The target was a bacterial Rieske (2Fe-2S) protein.

Target sequence: MGEFIKAINKSDVPANEGRVIEVKGKQIALFNVEGKICAIDNICVHRGGPLGEGSLDGTIVTCPWHGWQYDVTTGVSPVNPAAKVQTFPCKVEGNDILVEV

Starting antibody Fv, numbered sequentially along each chain: VH: DVQLQESGPSLVKPSQTLSLTCSVTGDLVAKKFWSWIRKFPGNRLEYMGYVGLKGRTYYNPSLKSRISITRDTSKNQYYLDLNSVTTEDTATYYCANHFLEYWGQGTLVTVSA VL: DIVLTQSPATLSVTPGNSVSLSCRASQSVKYYLHWYQQKSHESPRLLIKYASIRASGIPSRFRGRGRGTRFRLSINSVETEDFGMYFCQQDEDDPYTFGGGTKLEIK

In silico complex, binder last:
């Protein structure tokens, strides 16, 4: 548990899109799920593909490299329940998205 | 409920291009990865390749540069083109989602003069 | 390419008995190993995903196990509907590959 650190402007993460950011040397994938911000580890369990560059459909992101999927609210893959990526607390203060790494 | 259906010719002459269509319902072609697989006489299965996000593809090296997998997201379809076919390309062709959980019914394509 | 070797090629069994099918990979596929059943004139049917997880609707008599290079599919009390071809498949590395299959037939 660390402190909340500004990751990116909220206006830079449109609804239903993701972005890759770095906080304390860790790559984080941020997603705007219809106005709510979710943060997960950017690194796909399969082969390390960048999840923040994936396609978001509802809460499910599809990795751009090999198509592996994760629920961005839980970090768990709906197709392989043994696959999980870390989630991170985040909050919005004004136009700032803050993440605790 | 994802459903896939292959369509295309059942007979192709040697040296021609084999072209198949996969129609997808219950999911969006644009947002996921989609595969082609074939089964030869004698029960050997071969993974041919996939098309994924932004239309990027992967092709089995065994098919070298003969294969092309494309998509039309407005029709929710994706396609297989296999160039310069020989009788050794006679097989049942399947489309499937990337995780090979949902398969089409398969279409037998015979390559003969 | 990762070669998947299935054995035996053919397995004859009386309904009610149990069987075990083998799949060996030429290098580690971790748990990225899946099992399919294919009956005559049908599409392949996913039975087991990720070595040990039964796909939706698959009866509990089908069980998968293994990790790395050695995998097995067990069928407890084989039913007449179970006869057909069984394939293992890996998606750990490109190209994805299938095993040569085991034909399960009535004794």
């Amino acid at each position: 548990m660390g402190e909340f650190i500004k990751a990116i402007n909220k206006s830079d993460v449109p609804a239903n899109e993701g972005r890759v950011i770095e906080v304390k040397g860790k790559q984080i994938a941020l997603f705007n799920v219809e106005g709510k911000i979710c943060a997960i580890d950017n690194i796909c369990v399969h082969r390390g593909g960048p999840l923040g560059e994936g396609s978001l459909d509802g809460t499910i992101v599809t990795c751009p490299w090999h198509g592996w999927q994760y629920d961005v609210t839980t970090g768990v893959s709906p197709v392989n329940p043994a696959a999980k990526v870390q989630t991170f607390p985040c909050k919005v203060e004004g136009n700032d998205i803050l993440v605790e790494v | 409920d994802v459903q896939l259906q292959e369509s295309g010719p059942s007979l192709v002459k040697p040296s021609q291009t084999l072209s198949l269509t996969c129609s997808v319902t219950g999911d969006l072609v644009a947002k996921k990865f989609w595969s082609w697989i074939r089964k030869f006489p004698g029960n050997r299965l071969e993974y041919m390749g996939y098309v994924g996000l932004k239309g990027r593809t992967y092709y089995n090296p065994s098919l070298k540069s003969r294969i092309s997998i494309t998509r039309d997201t407005s029709k929710n379809q994706y396609y297989l083109d296999l160039n310069s076919v020989t009788t050794e390309d006679t097989a049942t062709y399947y489309c499937a989602n990337h995780f090979l959980e949902y398969w089409g019914q398969g279409t037998l394509v015979t390559v003969s003069a | 390419d990762i070669v998947l070797t299935q054995s035996p090629a053919t397995l004859s069994v009386t309904p009610g008995n149990s069987v075990s099918l083998s799949c060996r990979a030429s290098q580690s596929v971790k748990y990225y190993l899946h099992w399919y059943q294919q009956k005559s004139h049908e599409s392949p049917r996913l039975l087991i995903k990720y070595a040990s997880i039964r796909a939706s609707g698959i009866p509990s008599r089908f069980r998968g196990r293994g990790r790395g290079t050695r995998f097995r599919l067990s069928i407890n009390s084989v039913e007449t509907e179970d006869f057909g071809m069984y394939f293992c498949q890996q998606d750990e590395d490109d190209p994805y590959t299938f095993g040569g299959g085991t034909k399960l037939e009535i004794k």

All structures and outcomes here are computational predictions, untested by experiment.

## Trial 1: H:K31L and H:Y50A

The first replacements were H:K31L and H:Y50A (H: and L: mark the antibody's heavy and light chains, and target residues have no prefix). H:K31 in CDR-H1 lay against target D57, while H:Y50 in CDR-H2 only grazed W65 and H66.

Predicted binding was reduced, and the starting sequence remained the working design. The variant could not be placed reliably on the target, so its contacts offered no explanation.

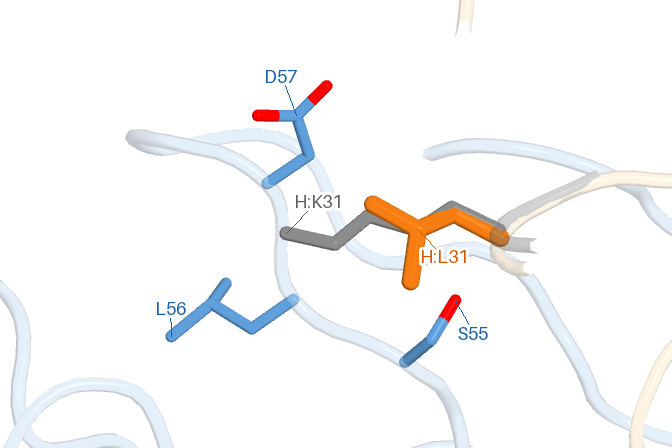
H:K31L beside target S55, L56 and D57, with the old side chain gray, the new one orange and target residues blue. Only one of the repeated predictions is pictured each time, with dashes for its possible hydrogen bonds; only those that persist from model to model count as bonds in the text.

## Trial 2: L:Y50H and L:D93G

L:Y50H changed a CDR-L2 tyrosine resting on target W68, V79 and N80, and L:D93G removed a CDR-L3 aspartate salt-bridged to R47.

The pair was predicted to weaken binding greatly and was discarded. No dependable complex emerged. Histidine covers less surface than tyrosine and glycine has no charge to offer R47, so either loss could have mattered.

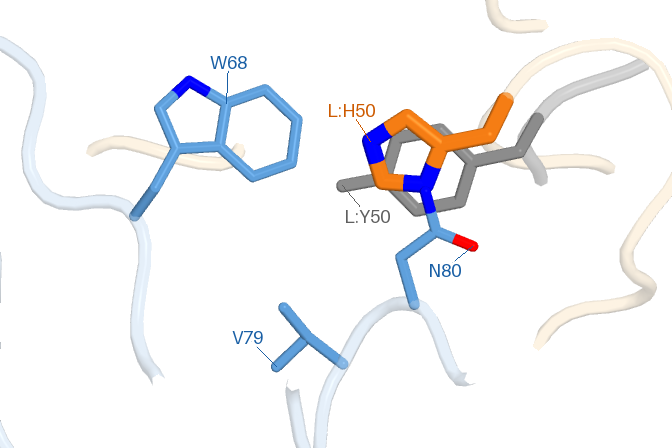
L:Y50H with target W68, V79 and N80.

## Trial 3: H:H98N

In CDR-H3, H:H98N replaced a histidine that hydrogen-bonded to the backbone of target H66.

Predicted binding improved, and the variant became the working design. Asparagine kept that bond. Elsewhere, L:Y31 gained a hydrogen bond to target N80 and contact with A82, and L:D94 bonded to H66. The smaller polar side chain may have let the light chain settle closer.

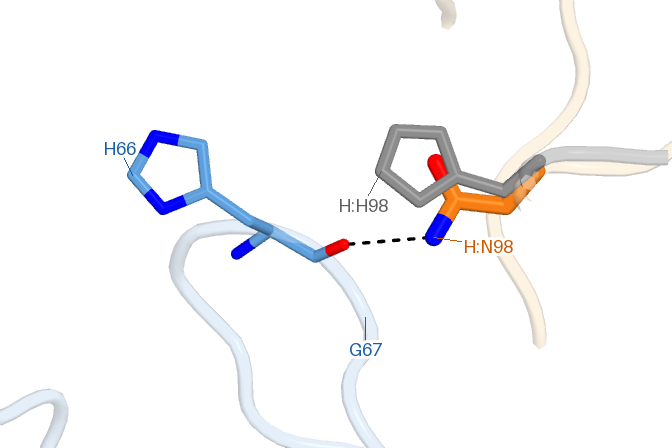
H:H98N next to target H66 and G67.

## Trial 4: H:F99L

H:F99L exchanged the neighboring CDR-H3 phenylalanine, which spread across target G67, W68, Q69 and V79.

This was expected to hurt binding and was not kept. Leucine reached only V79, and L:Y31 lost its bond to N80. In these surroundings, the smaller side chain apparently left too much of the patch uncovered.

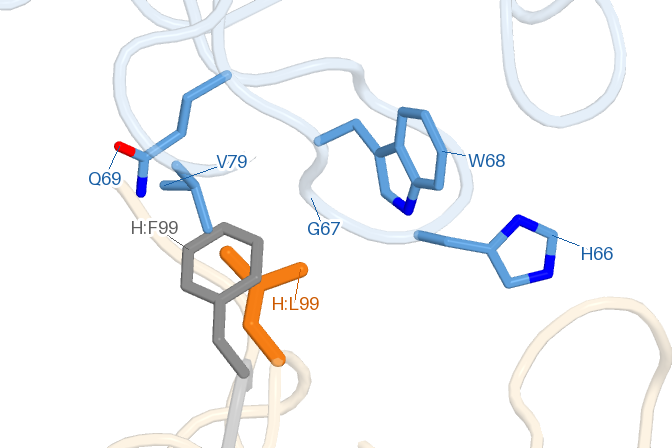
H:F99L among target H66, G67, W68, Q69 and V79.

## Trial 5: H:K31R and L:Y31L

H:K31R altered the lysine lying against target D57. It came with L:Y31L in CDR-L1, where tyrosine hydrogen-bonded to N80 and touched A82.

Predicted binding was weaker, so the working design stood. H:R31 formed a salt bridge with D57, but L:L31 made no lasting contact. The new charge pair may not have repaid the loss of the tyrosine's reach and hydroxyl, though the replacements were not tested separately.

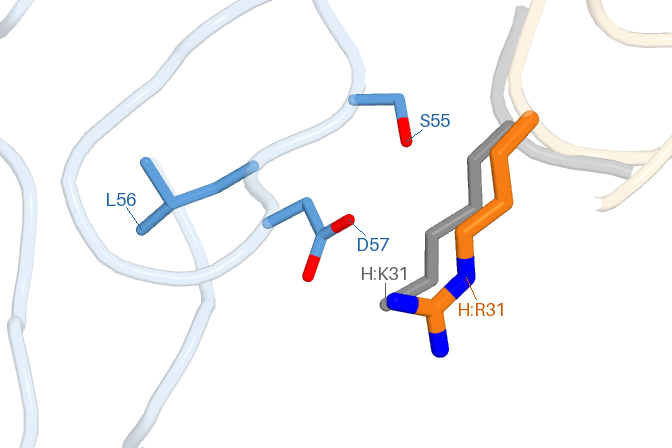
H:K31R near target S55, L56 and D57.

## Trial 6: H:K31L and H:F99Y

H:K31L put leucine in place of the lysine beside target D57, while H:F99Y added a hydroxyl to the ring covering G67, W68, Q69 and V79.

Together they were predicted to strengthen binding, and both were carried forward. H:L31 nestled against S55 and D57, with backbone hydrogen bonds to S55 and T62, and H:K32 gained a salt bridge to D57. H:Y99 still touched W68, Q69 and V79 and now bonded to the Q69 backbone. Better seating of CDR-H1, the tyrosine's new bond or both could explain the gain.

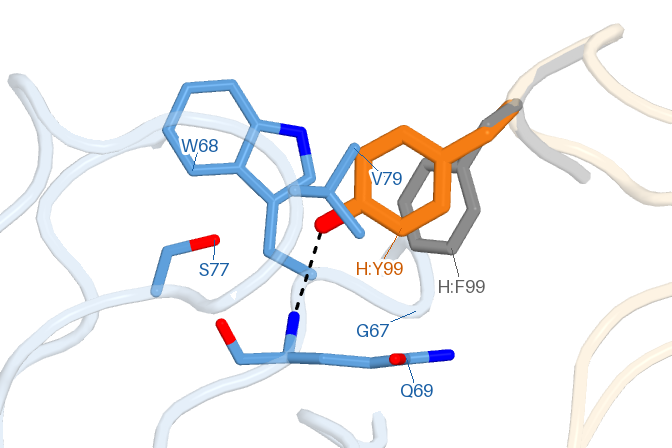
H:F99Y with target G67, W68, Q69, S77 and V79.

## Trial 7: L:Y50L

L:Y50L replaced the CDR-L2 tyrosine, which at this stage leaned on target V79 and N80.

Predicted binding was sharply reduced, and the tyrosine stayed. The variant had no reliable bound arrangement. Since nothing else changed, hydrophobicity alone seemed insufficient here, and the flat ring or its hydroxyl probably mattered.

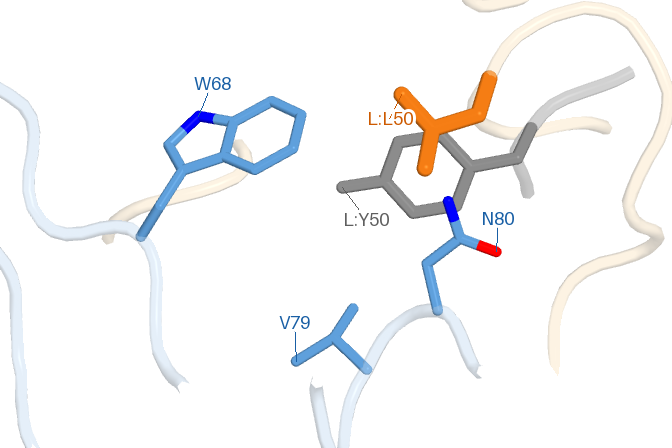
L:Y50L beside target W68, V79 and N80.

## Trial 8: H:L53F and L:I53R

H:L53F enlarged a CDR-H2 leucine touching target G54, S55, T62 and P64. In CDR-L2, L:I53R introduced a charge where isoleucine met P81.

The variant was inferior by the score and was set aside. H:F53 touched only G54 and S55, while L:R53 still met P81. H:L31 lost its backbone bond to T62, and L:Y31 its contact with A82. A poorer fit for the ring, or a charge against nonpolar proline, might have been responsible.

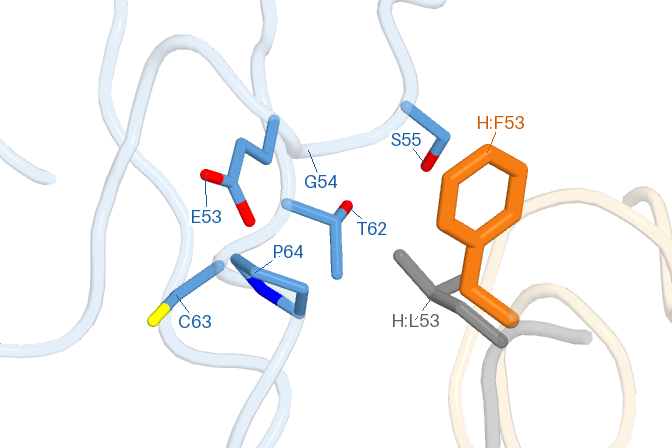
H:L53F with target E53, G54, S55, T62, C63 and P64.

## Trial 9: L:I53L

L:I53L swapped the isoleucine on target P81 for its isomer.

Predicted binding was essentially unchanged, and the replacement was not adopted. Leucine maintained the P81 contact, suggesting that either aliphatic shape served. H:R56 also came to rest on W65 and bonded to its backbone, without evident benefit.

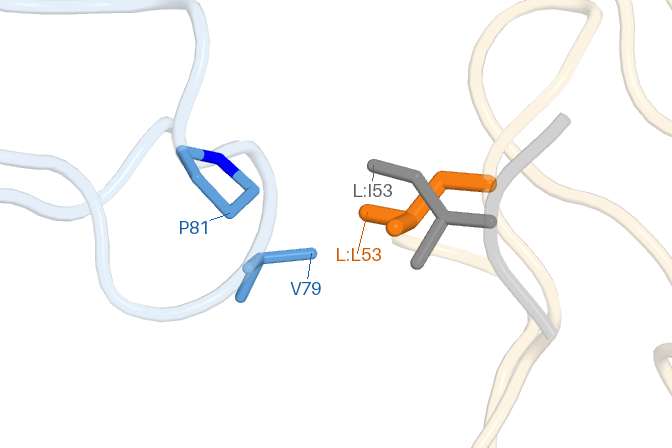
L:I53L near target V79 and P81.

## Trial 10: H:L53F

H:L53F was next tried alone, replacing the leucine against target G54, S55, T62 and P64.

Predicted binding stayed about level, so leucine remained. The ring again touched only G54 and S55, and H:L31 lost its T62 bond, while H:R56 gained contact with W65. This implicated L:I53R, alone or in combination, in the decline in trial 8.

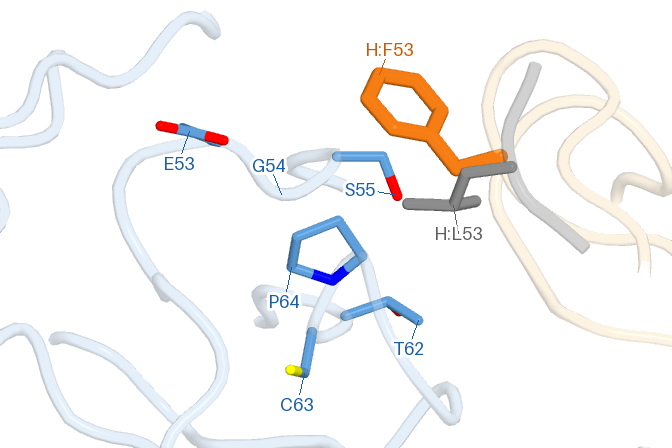
H:L53F alongside target G54, S55, T62 and P64.

## Trial 11: H:L31R and L:D93W

H:L31R replaced the leucine that touched target S55 and D57 and made backbone bonds to S55 and T62. L:D93W replaced the aspartate paired with R47.

Predicted binding was far weaker, and neither was kept. No trustworthy complex was obtained. Trading a salt bridge for a bulky indole was a plausible cause, but arginine could also have unsettled CDR-H1.

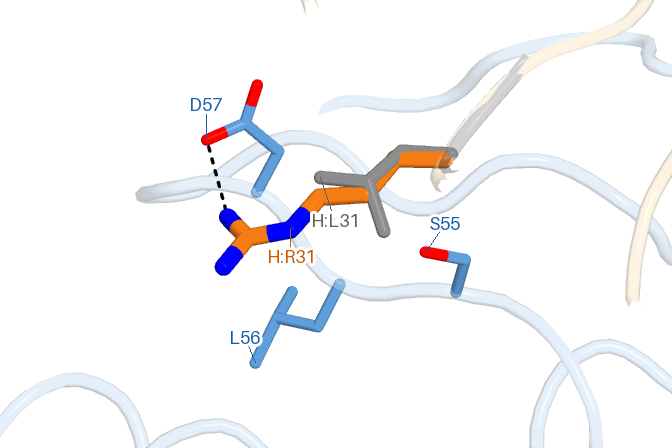
H:L31R beside target S55, L56 and D57.

## Trial 12: H:L53W

H:L53W placed tryptophan where the CDR-H2 leucine met target G54, S55, T62 and P64.

It was expected neither to help nor to hurt appreciably, and the working design stood. Tryptophan touched G54, S55 and P64 and hydrogen-bonded to the backbone of target E53. H:R56 gained contact with W65, but H:L31 lost its T62 bond, so gains and losses may have canceled.

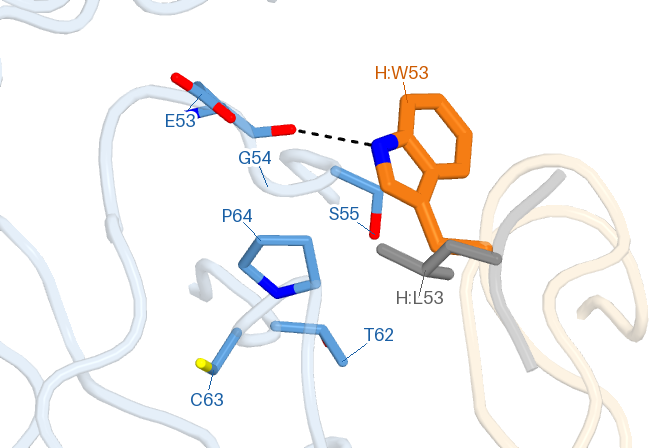
H:L53W among target E53, G54, S55, T62 and P64.

## Trial 13: H:F33I and L:I53L

H:F33I shrank a CDR-H1 phenylalanine that spanned target T62, P64, W65, H66 and G67. L:I53L again changed the isoleucine on P81.

Predicted binding was stronger, and both joined the working design. H:I33 touched just H66 and G67, and L:L53 only brushed N80 and P81. H:N98 gained contact with G67 and a bond to its backbone, while H:L31 lost its T62 bond and H:K32 its Q69 contact.

Because L:I53L alone had been neutral, H:F33I was the likelier contributor, perhaps by making room for CDR-H3.

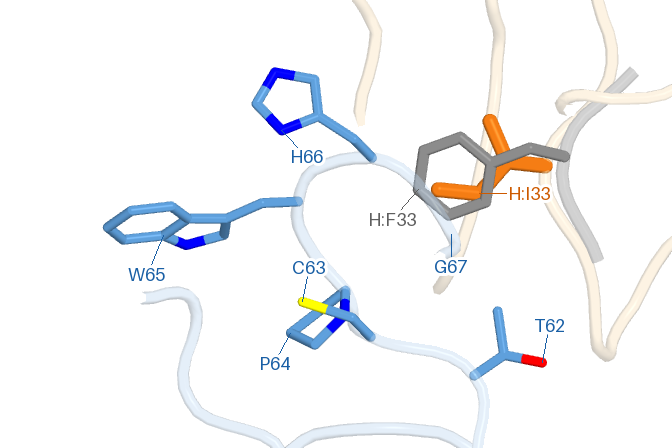
H:F33I with target T62, C63, P64, W65, H66 and G67.

## Trial 14: H:Y99L

H:Y99L removed the CDR-H3 tyrosine that covered target W68, Q69 and V79 and bonded to the Q69 backbone.

The replacement was predicted to strengthen binding and was kept. Leucine lay against G67, W68 and V79, although H:N98 lost its G67 interactions and L:E92 its backbone bond to target H46. These contacts did not readily explain the gain. Leucine had reached only V79 in trial 4, so the intervening replacements, possibly H:F33I, may have changed how it fitted.

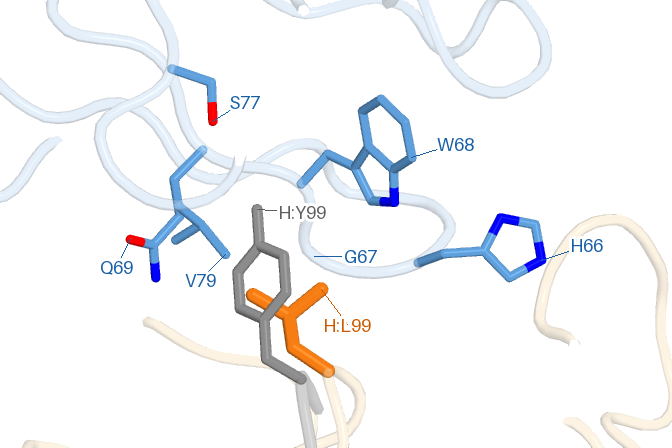
H:Y99L near target G67, W68, Q69 and V79.

## Trial 15: H:K32L and L:K30Y

H:K32L replaced a CDR-H1 lysine that was salt-bridged to target D57 and touched T62. L:K30Y changed a CDR-L1 lysine that scarcely reached target H46.

Predicted binding was greatly reduced, and the pair was dropped. H:L32 kept the T62 contact without the salt bridge, L:Y30 found no stable partner, and L:D94 gained contact with H66. Losing the positive charge was the likelier cause, especially with acidic H:D27 near D57, though it was not isolated.

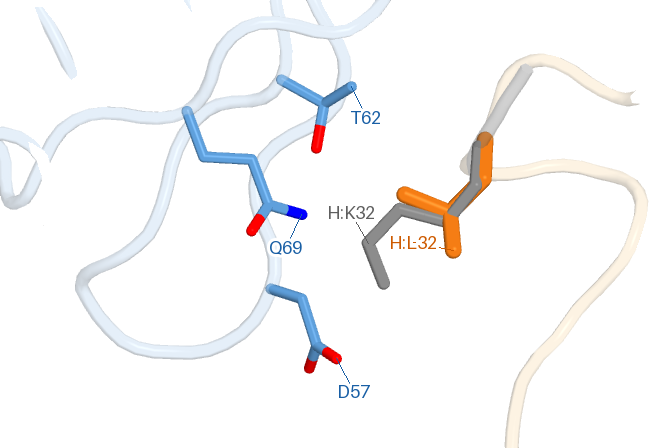
H:K32L beside target D57, T62 and Q69.

## The final design

The best design came from trial 14 and was far superior to the start by the score, with a confidently predicted interface. Its net replacements were H:K31L, H:F33I, H:H98N, H:F99L and L:I53L.

Final sequence: VH: DVQLQESGPSLVKPSQTLSLTCSVTGDLVALKIWSWIRKFPGNRLEYMGYVGLKGRTYYNPSLKSRISITRDTSKNQYYLDLNSVTTEDTATYYCANNLLEYWGQGTLVTVSA VL: DIVLTQSPATLSVTPGNSVSLSCRASQSVKYYLHWYQQKSHESPRLLIKYASLRASGIPSRFRGRGRGTRFRLSINSVETEDFGMYFCQQDEDDPYTFGGGTKLEIK

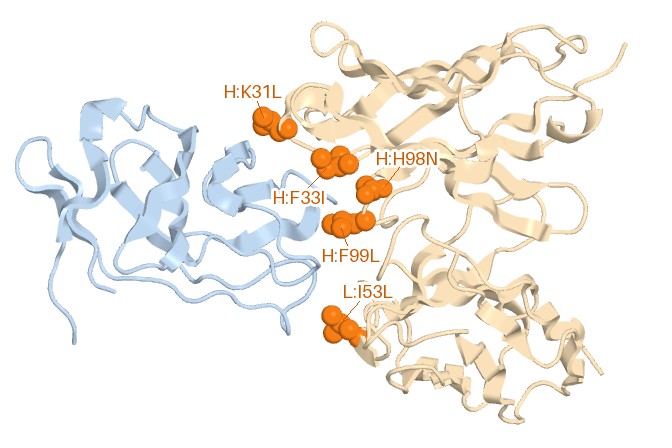
The final complex, with the target pale blue, the antibody pale orange and side chains that differ from the start as orange spheres.

## What this target wanted

The predictions favored nonpolar cover for target G67, W68 and V79, supplied by H:I33, H:L99 and the tyrosine L:Y50. Size depended on context, as leucine at H:99 helped only after other positions had changed. Beside this patch, they favored compact, polar H:N98 at the H66 backbone and retained L:Y31 bonded to N80.

Charge pairing also appeared important, with H:K32 facing target D57 next to nonpolar H:L31, and acidic L:E92 and L:D93 facing R47. H:53 tolerated leucine or larger aromatics, and L:53 accepted isoleucine or leucine.

The clearest thing to avoid was giving up the tyrosine at L:50. On the evidence of paired replacements only, the predictions also disfavored removing the charge at H:32 or L:93, losing the tyrosine at L:31 or H:50, and placing arginine at H:31 or L:53.